The target is thioredoxin from Micromonosporaceae.

Target sequence: MDRSGAGTSALPSDDRPATLAADDAHPAADQILLDLGVDPATPVTLLQFSSAFCAPCRATRRVLADVATMVDGVTHLEVDAESHLDAVRALDIWRTPTTLIVSGGRVVQRASGVPGKAQVVAAVAPMIGSVA

Starting antibody Fv, with each chain numbered sequentially: VH: QVQLVQSGAEMKKPGSSVKVSCKASGGTYTLYIIDWVRQAPGQGLEWMGGILLIVDTAKYAEKFQGRLTITADRATNTAYMELSSLRFEDTAIYYCARRAMGDAGDDAFDYWGQGTLVTVSS VL: DIVMTQSPLSLPVTPGEPASISCRSNQSVNGMSGYAFLNWYLQRPGQSPQVLIYFASNRAPGVPDRFSGSGSGTDFTLKISRVEAEDVGVYYCMQNELLPYTFGPGTKVDIK

Predicted complex (target, then binder):
């Protein structure tokens, strides 16, 4: 879905708390997550940015797909970076593969390169079982 | 073959600005970063900042915030750095270097420009 | 900023003999991943730097197999199994885990 009518008054950064928490999503970034297909009802989304014909991206896909199969409440969503340059800009993606862990409509952690399966499980486990 | 070609040497006075270009040619990969690295005479390498060229988004070392602007012209595949309020200690060779996202993403500076000497003297 | 140090800063070598350069960071350069965001560059006299090693241990294309890298976290080593005359120059480690990206001070390798 295209974002039409963008550029109106309220800048998301104006509403931010005085203290910057690590990996807090910018409010404009929240809309980008929705536009990429992140479902707010999903407790945890493993959002992978990839490029075509990328062996590390294929390895990451396998890791994240396995975690999504192993852990209820976890979904894996893979996005082609070249096709989603607005998201690349808004989510500050400078490497592929990059995995964003999305929970509660915001990015709570990120990792570049091929993440370890145990590390991903450890990162998502505290987020599972929360009341949506 | 990827090549990075930089603009020629500059002689500048303190307090002025310099703008250095870096034209990338060759290769077909579009998701890459042009970084700027400088080297004062007899000194080591210092990362200054970089630009993800296709989305025209730049990042800077905090040391250069307020004085350094990195831009890109996608039509000519050229990155620019502009350093203002020049001081004698800004005398250095300024390099541009490329790193790729994705499969070429060893995340290292795999191609370097030839360097641009900027001399700041009165 | 992540501070990178190198040891030694000057390394006179005899051709045909091994050389070893240490690089140390004041915090891990692995981030969340299993990758160490640690690169090695060689700057030969009068030339631009060139990449030798990325992700601590991977040789860049065209780099001879006498060069090898190892390490993880905060401690890294570059080894040259048999030094050749063309290996003269300054060797820099660099981290690109965390902005600003930072280089070590360099190790000058010279033939004795």
């Amino acid at each position: 879905m295209d974002r039409s009518g963008a550029g109106t008054s309220a800048l998301p950064s104006d509403d931010r708390p005085a203290t910057l928490a690590a990996d807090d999503a910018h409010p404009a970034a929240d809309q980008i997550l929705l536009d990429l297909g992140v479902d707010p009802a999903t407790p945890v989304t493993l959002l992978q940015f990839s490029s075509a014909f990328c062996a590390p991206c294929r390895a990451t896909r396998r890791v994240l797909a396995d975690v999504a199969t192993m852990v209820d409440g976890v979904t894996h969503l893979e996005v082609d970076a070249e096709s989603h340059l607005d998201a690349v800009r808004a989510l500050d993606i400078w490497r592929t593969p990059t995995t964003l862990i999305v929970s509660g409509g915001r990015v709570v952690q990120r990792a570049s390169g091929v993440p370890g399966k145990a590390q991903v499980v450890a990162a998502v486990a505290p987020m599972i079982g929360s009341v949506a | 073959q990827v090549q990075l070609v930089q603009s020629g040497a500059e002689m500048k006075k303190p307090g002025s600005s310099v703008k250095v270009s870096c034209k990338a040619s060759g290769g077909t990969y579009t998701l890459y970063i042009i970084d700027w690295v400088r080297q004062a005479p007899g000194q080591g390498l210092e990362w200054m900042g970089g630009i993800l060229l296709i989305v025209d988004t730049a990042k800077y070392a905090e040391k250069f915030q307020g004085r350094l602007t990195i831009t890109a012209d996608r039509a000519t595949n050229t990155a620019y750095m502009e350093l203002s309020s020049l001081r004698f200690e800004d005398t250095a060779i300024y390099y541009c270097a490329r790193r790729a996202m994705g499969d070429a993403g060893d995340d290292a500076f795999d191609y370097w420009g030839q360097g641009t000497l900027v001399t700041v003297s009165s | 900023d992540i501070v990178m140090t190198q040891s030694p800063l000057s390394l006179p070598v005899t051709p045909g003999e091994p050389a070893s350069i240490s690089c140390r960071s004041n915090q891990s350069v692995n981030g969340m991943s299993g990758y160490a965001f640690l690169n090695w560059y060689l700057q030969r006299p009068g030339q631009s730097p060139q990449v030798l090693i990325y992700f601590a241990s991977n040789r860049a294309p065209g780099v001879p197999d006498r060069f090898s890298g190892s390490g993880s976290g905060t401690d890294f080593t570059l080894k040259i199994s048999r030094v050749e005359a063309e290996d003269v120059g300054v060797y820099y480690c660099m981290q690109n885990e965390l902005l600003p990206y930072t280089f070590g001070p360099g190790t000058k390798v010279d033939i004795k």

Every structure and binding outcome described here is a computational prediction, not a measurement.

What happens when heavy-chain I54V is combined with light-chain F37P? In the starting design, which is the first parent, I54 rests against target L85, and F37 lies against target R95 and S112.

The variant is expected to be a weaker binder, so the parent stays. V54 still reaches L85, but P37 only grazes R95, and the antibody shifts. Losing the aromatic ring is a plausible cause, since proline offers an arginine no comparable flat surface, though the two mutations are not separated here.

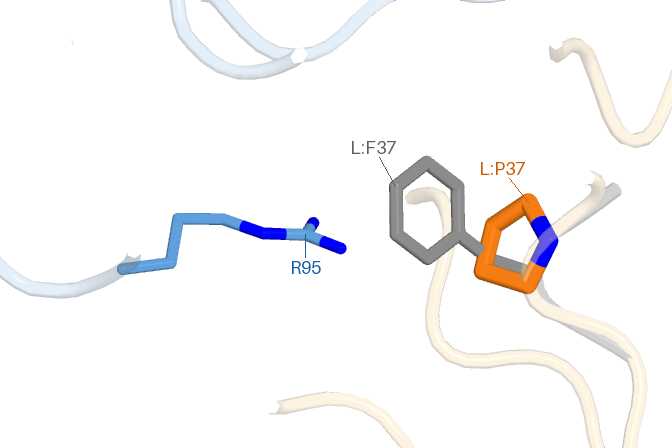
Light-chain F37P beside target R95, with the old side chain in gray (overlaid on the new pose), the new one in orange and the target in blue. The close-ups each come from a single predicted structure, whose polar contacts are dashed; the text goes by what most predictions agree on, which may be fewer bonds.

How does the parent respond to heavy-chain V55I with light-chain Y35S? V55 contacts target L85, and Y35 contacts target V114.

Predicted binding is about the same, and neither mutation is kept. In a shifted pose, I55 meets target R89 and forms a backbone hydrogen bond with it, while the small S35 hardly reaches V114. Gains and losses may cancel, or neither side chain may matter much.

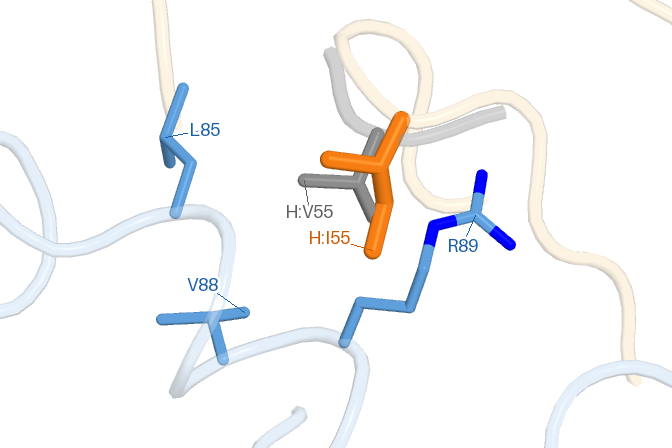
Heavy-chain V55I with target L85, V88 and R89.

What should heavy-chain T30K/A58T do? T30 hydrogen-bonds to target E82, and A58 just brushes target W94.

This pair is expected to make a stronger binder and becomes the parent. Lysine near a glutamate might suggest a salt bridge, but K30 makes only slight contact with E82, and T58 stays at the fringe of W94. The pose shifts and heavy-chain M101 gains contact with target T96. The mutated residues' own contacts do not explain the improvement.

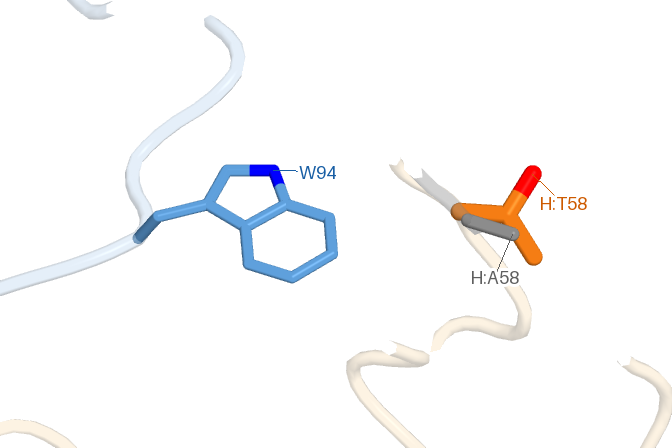
Heavy-chain A58T near target W94, with the old binder overlaid on the new pose.

How does heavy-chain V55I/M101V compare with this parent? V55 now touches target L85 and R89, while M101 stretches along target I93, W94, R95 and T96.

A much weaker binder is expected, and the pair is dropped. I55 contacts V88 and R89, but V101 keeps only R95 and T96. Because V55I was tolerated in an earlier pairing, suspicion falls on M101V. A short, branched valine probably cannot follow this loop as a long, flexible methionine does.

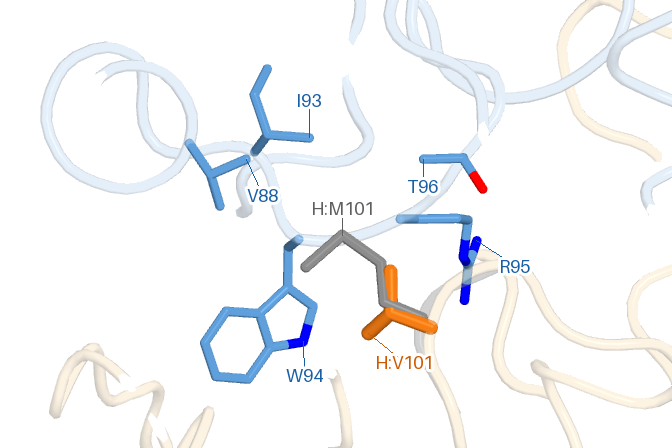
Heavy-chain M101V with target V88, I93, W94, R95 and T96.

What follows from heavy-chain T57V/K59V? T57 lies against target R89, and K59 forms a salt bridge with target D92 while resting on W94.

The variant is expected to bind far more weakly, and the parent is retained. The model cannot place the antibody with confidence, so no new contacts can be read. Valine lacks both the charge and the reach of lysine, which makes K59V the likelier cause, although T57V may contribute.

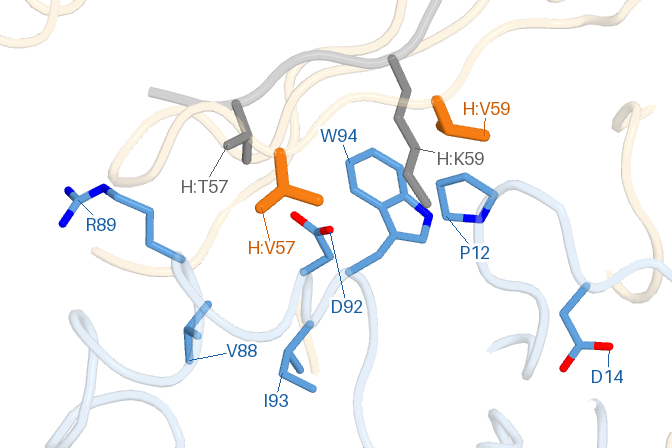
Heavy-chain T57V/K59V with target residues including R89, D92 and W94.

Where does heavy-chain I33T/D106N with light-chain M32F lead? I33 sits against target W94, D106 has no consistent target contact, and M32 makes a backbone hydrogen bond with target Q119.

The result is expected to be a stronger binder, and all three mutations pass into the new parent. T33 keeps the W94 contact, N106 remains out of contact, and F32 only skims target D15 and V114. As the pose moves, heavy-chain Y29 reaches target E82, heavy-chain T57 meets W94, and heavy-chain R99 hydrogen-bonds to the W94 backbone. A closer fit around that tryptophan may explain the gain, but no single mutation can be credited.

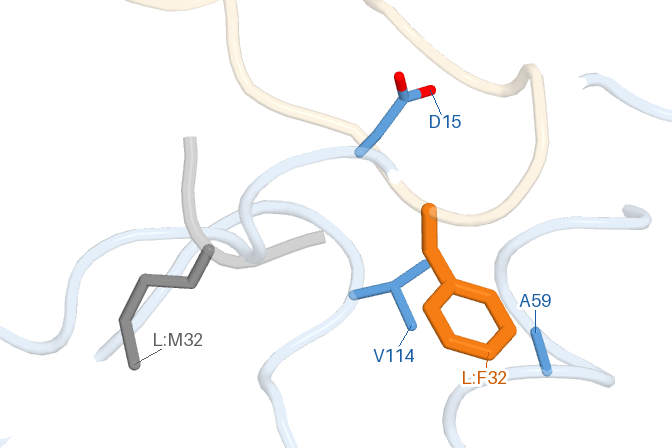
Light-chain M32F with target D15, A59 and V114, the old binder overlaid on the new pose.

What does heavy-chain I54V do alongside light-chain E97L? I54 touches target L85, and E97 makes a backbone hydrogen bond with target R95.

No real change in binding is expected, so the parent stands. Both contacts survive a shift in pose, as suits a modest hydrophobic trim and a bond that needs no particular side chain. This tolerance of I54V also points toward F37P as the source of the first trial's loss.

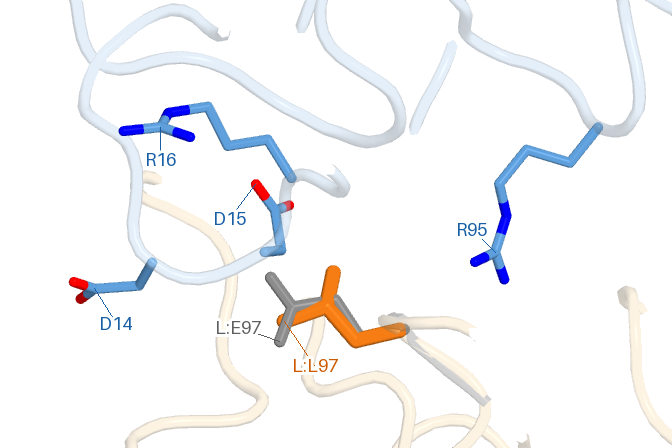
Light-chain E97L with target D14, D15, R16 and R95, the old binder overlaid on the new pose.

How does heavy-chain L31I fare with light-chain G31D? L31 lies against target A81 and E82, while G31 passes lightly by target R16 and P17.

Expect a weaker binder, which is not carried forward. I31 keeps the leucine's partners, and D31 contacts target V114 and hydrogen-bonds to its backbone. Elsewhere, however, heavy-chain Y29 loses E82, R99 stops resting against W94, and M101 loses a backbone hydrogen bond with target S51. These losses may outweigh the new bond, and either mutation could be responsible.

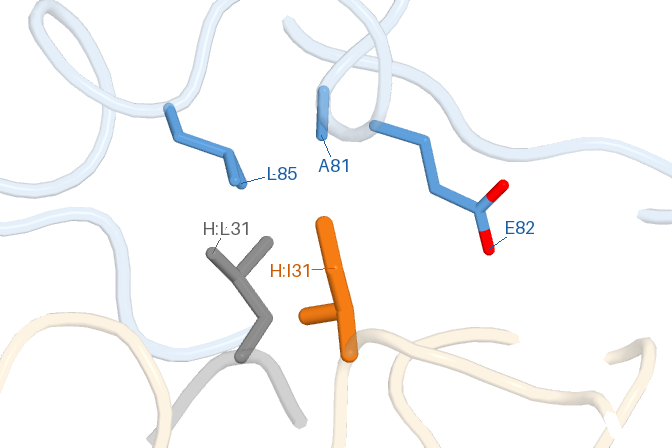
Heavy-chain L31I with target A81, E82 and L85.

What comes of heavy-chain R99L with light-chain Y54H? R99 touches target W94 and hydrogen-bonds to its backbone, but sits near the like charge of target R95. Y54, in the framework, has no regular target contact.

The pair is expected to give a far weaker binder and is set aside. Neither L99 nor H54 holds a contact with the target. The pose moves, and several other contacts disappear despite a new backbone bond between heavy-chain A104 and target F53. The arginine's hydrogen bond and reach appear to be worth more than any repulsion that leucine relieves.

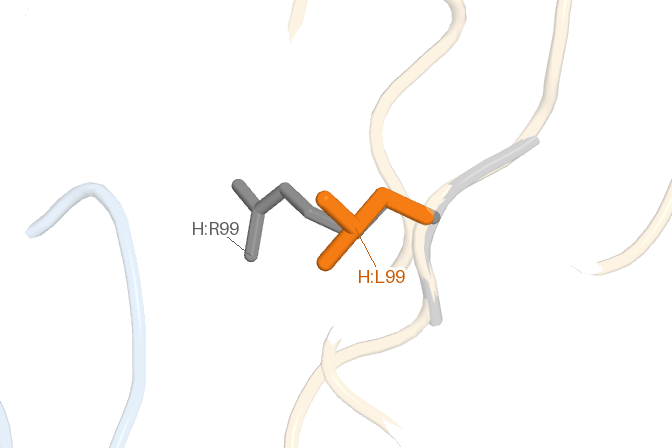
Heavy-chain R99L, with the old binder overlaid on the new pose and no target residue close enough to draw.

What is the effect of light-chain G34V/Y35N? G34 makes no lasting target contact, and Y35 now lies against target A55 and P56.

A stronger binder is expected, and it takes over as the parent. V34 nestles against target V114 and forms a backbone-to-backbone hydrogen bond with it, while N35 only brushes that residue. In the shifted pose, light-chain S33 contacts target G113 and bonds to the V114 backbone, and light-chain F32 reaches target A111. Some contacts elsewhere are lost, but the pair seems to seat this loop better along the target's exposed backbone.

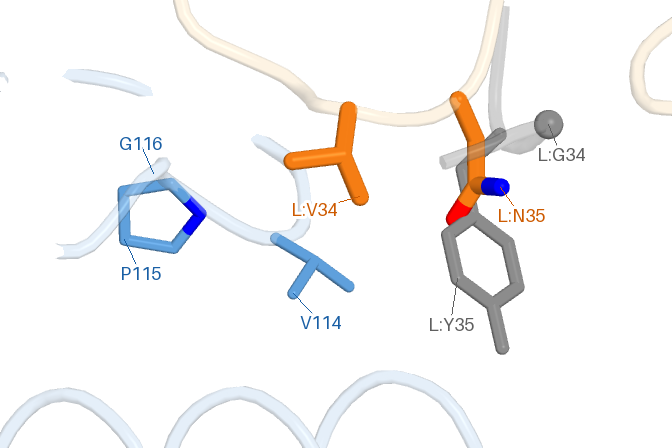
Light-chain G34V/Y35N with target V114, P115 and G116, the old binder overlaid on the new pose.

How does heavy-chain G102S with light-chain E97N turn out? G102 is loosely near target S51, F53, C54 and T96, and E97 now only grazes target R95.

The predicted strength is essentially unchanged, and the parent remains. S102 lightly touches S51, A52 and F53, and N97 stays marginal to R95. Both side chains seem peripheral, consistent with the earlier tolerance of leucine at light-chain 97.

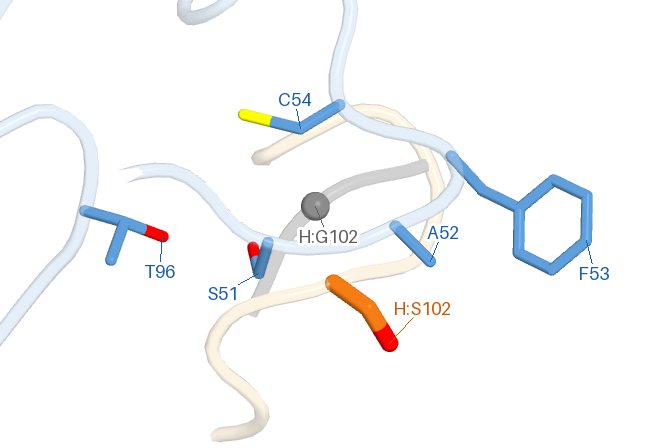
Heavy-chain G102S with target S51, A52, F53, C54 and T96.

What happens with heavy-chain I51W and light-chain N96H? I51 sits at the edge of target W94, and N96 makes a backbone hydrogen bond with target R95.

This variant is expected to be a much weaker binder, so it is discarded. H96 preserves the bond, W51 has no stable target contact, and the pose shifts. The contacts do not account for so large a loss. The bulkier rings might disturb the antibody's own loops, but that is conjecture.

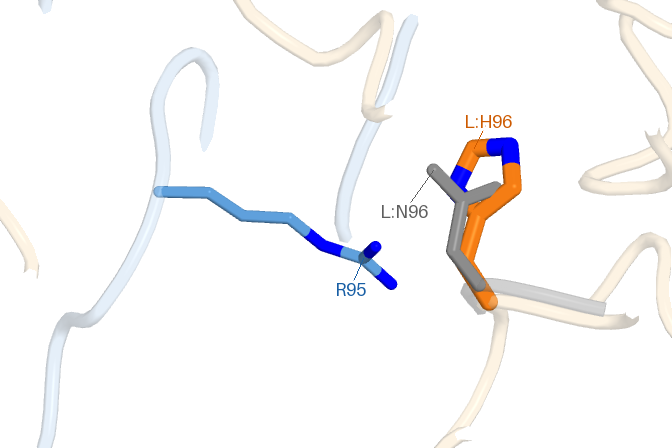
Light-chain N96H beside target R95, with the old binder overlaid on the new pose.

What about heavy-chain T57I with light-chain F37Y? T57 touches target W94, and F37 lies against target R95 and S112.

Binding is expected to be comparable, and the parent is kept. I57 spreads across target V88, R89, D92 and W94. Y37 retains R95, contacts target G113 and hydrogen-bonds to its backbone. Added contacts thus bring no clear benefit. Unlike proline, tyrosine preserves the ring beside R95, which may be why it is tolerated.

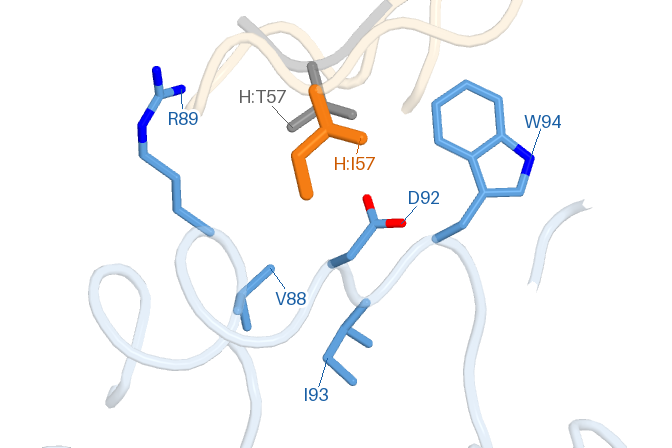
Heavy-chain T57I with target V88, R89, D92, I93 and W94.

What does light-chain S33L/V34Q change? S33 touches target G113 and hydrogen-bonds to the V114 backbone, while V34 holds V114 through side-chain contact and a backbone bond.

A weaker binder is expected, and the mutations are not adopted. L33 touches V114 without the hydrogen bond, and Q34 loses its hold on the target. Light-chain F32 gains target P115 and Q119, but this apparently cannot replace the close backbone pairing that the smaller residues allow.

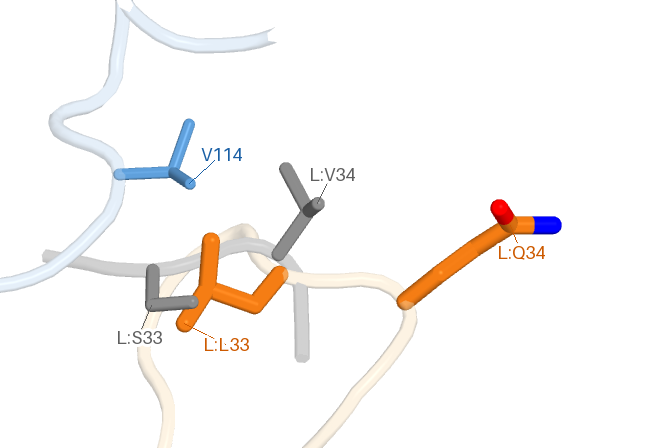
Light-chain S33L/V34Q near target V114, with the old binder overlaid on the new pose.

The best design overall carries heavy-chain T30K/I33T/A58T/D106N and light-chain M32F/G34V/Y35N. It is expected to be a far stronger binder than the starting design, and its interface is modelled with confidence.

Final sequence: VH: QVQLVQSGAEMKKPGSSVKVSCKASGGTYKLYTIDWVRQAPGQGLEWMGGILLIVDTTKYAEKFQGRLTITADRATNTAYMELSSLRFEDTAIYYCARRAMGDAGNDAFDYWGQGTLVTVSS VL: DIVMTQSPLSLPVTPGEPASISCRSNQSVNGFSVNAFLNWYLQRPGQSPQVLIYFASNRAPGVPDRFSGSGSGTDFTLKISRVEAEDVGVYYCMQNELLPYTFGPGTKVDIK

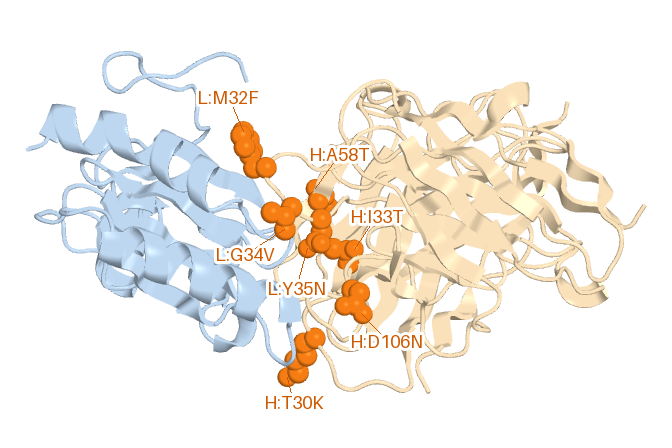
The final complex, with the target in pale blue, the binder in pale orange and side chains that differ from the start as orange spheres.

The predictions favor a binder centered on the target's D92 to R95 loop. Heavy-chain T33, L52 and T57 and light-chain Y101 gather around W94. The long heavy-chain side chains appear especially valuable: lysine at 59 to pair with D92, arginine at 99 to bond to the W94 backbone, and methionine at 101 to lie along W94 and R95. Target R95 is met by acidic heavy-chain D107, a backbone bond from light-chain N96, and an aromatic ring at light-chain 37.

Around this center, the predictions favor aliphatic residues at heavy-chain 54 and 55 against target L85 and R89, and compact residues at light-chain 33 and 34, here serine and valine, to pair with the V114 backbone. Heavy-chain D103 adds backbone bonds at target F53 and A55. Judging from mutations tested in pairs, the changes to avoid are shorter aliphatic residues at heavy-chain 59, 99 or 101, proline at light-chain 37, longer side chains at light-chain 33 and 34, and bulky rings introduced together at heavy-chain 51 and light-chain 96.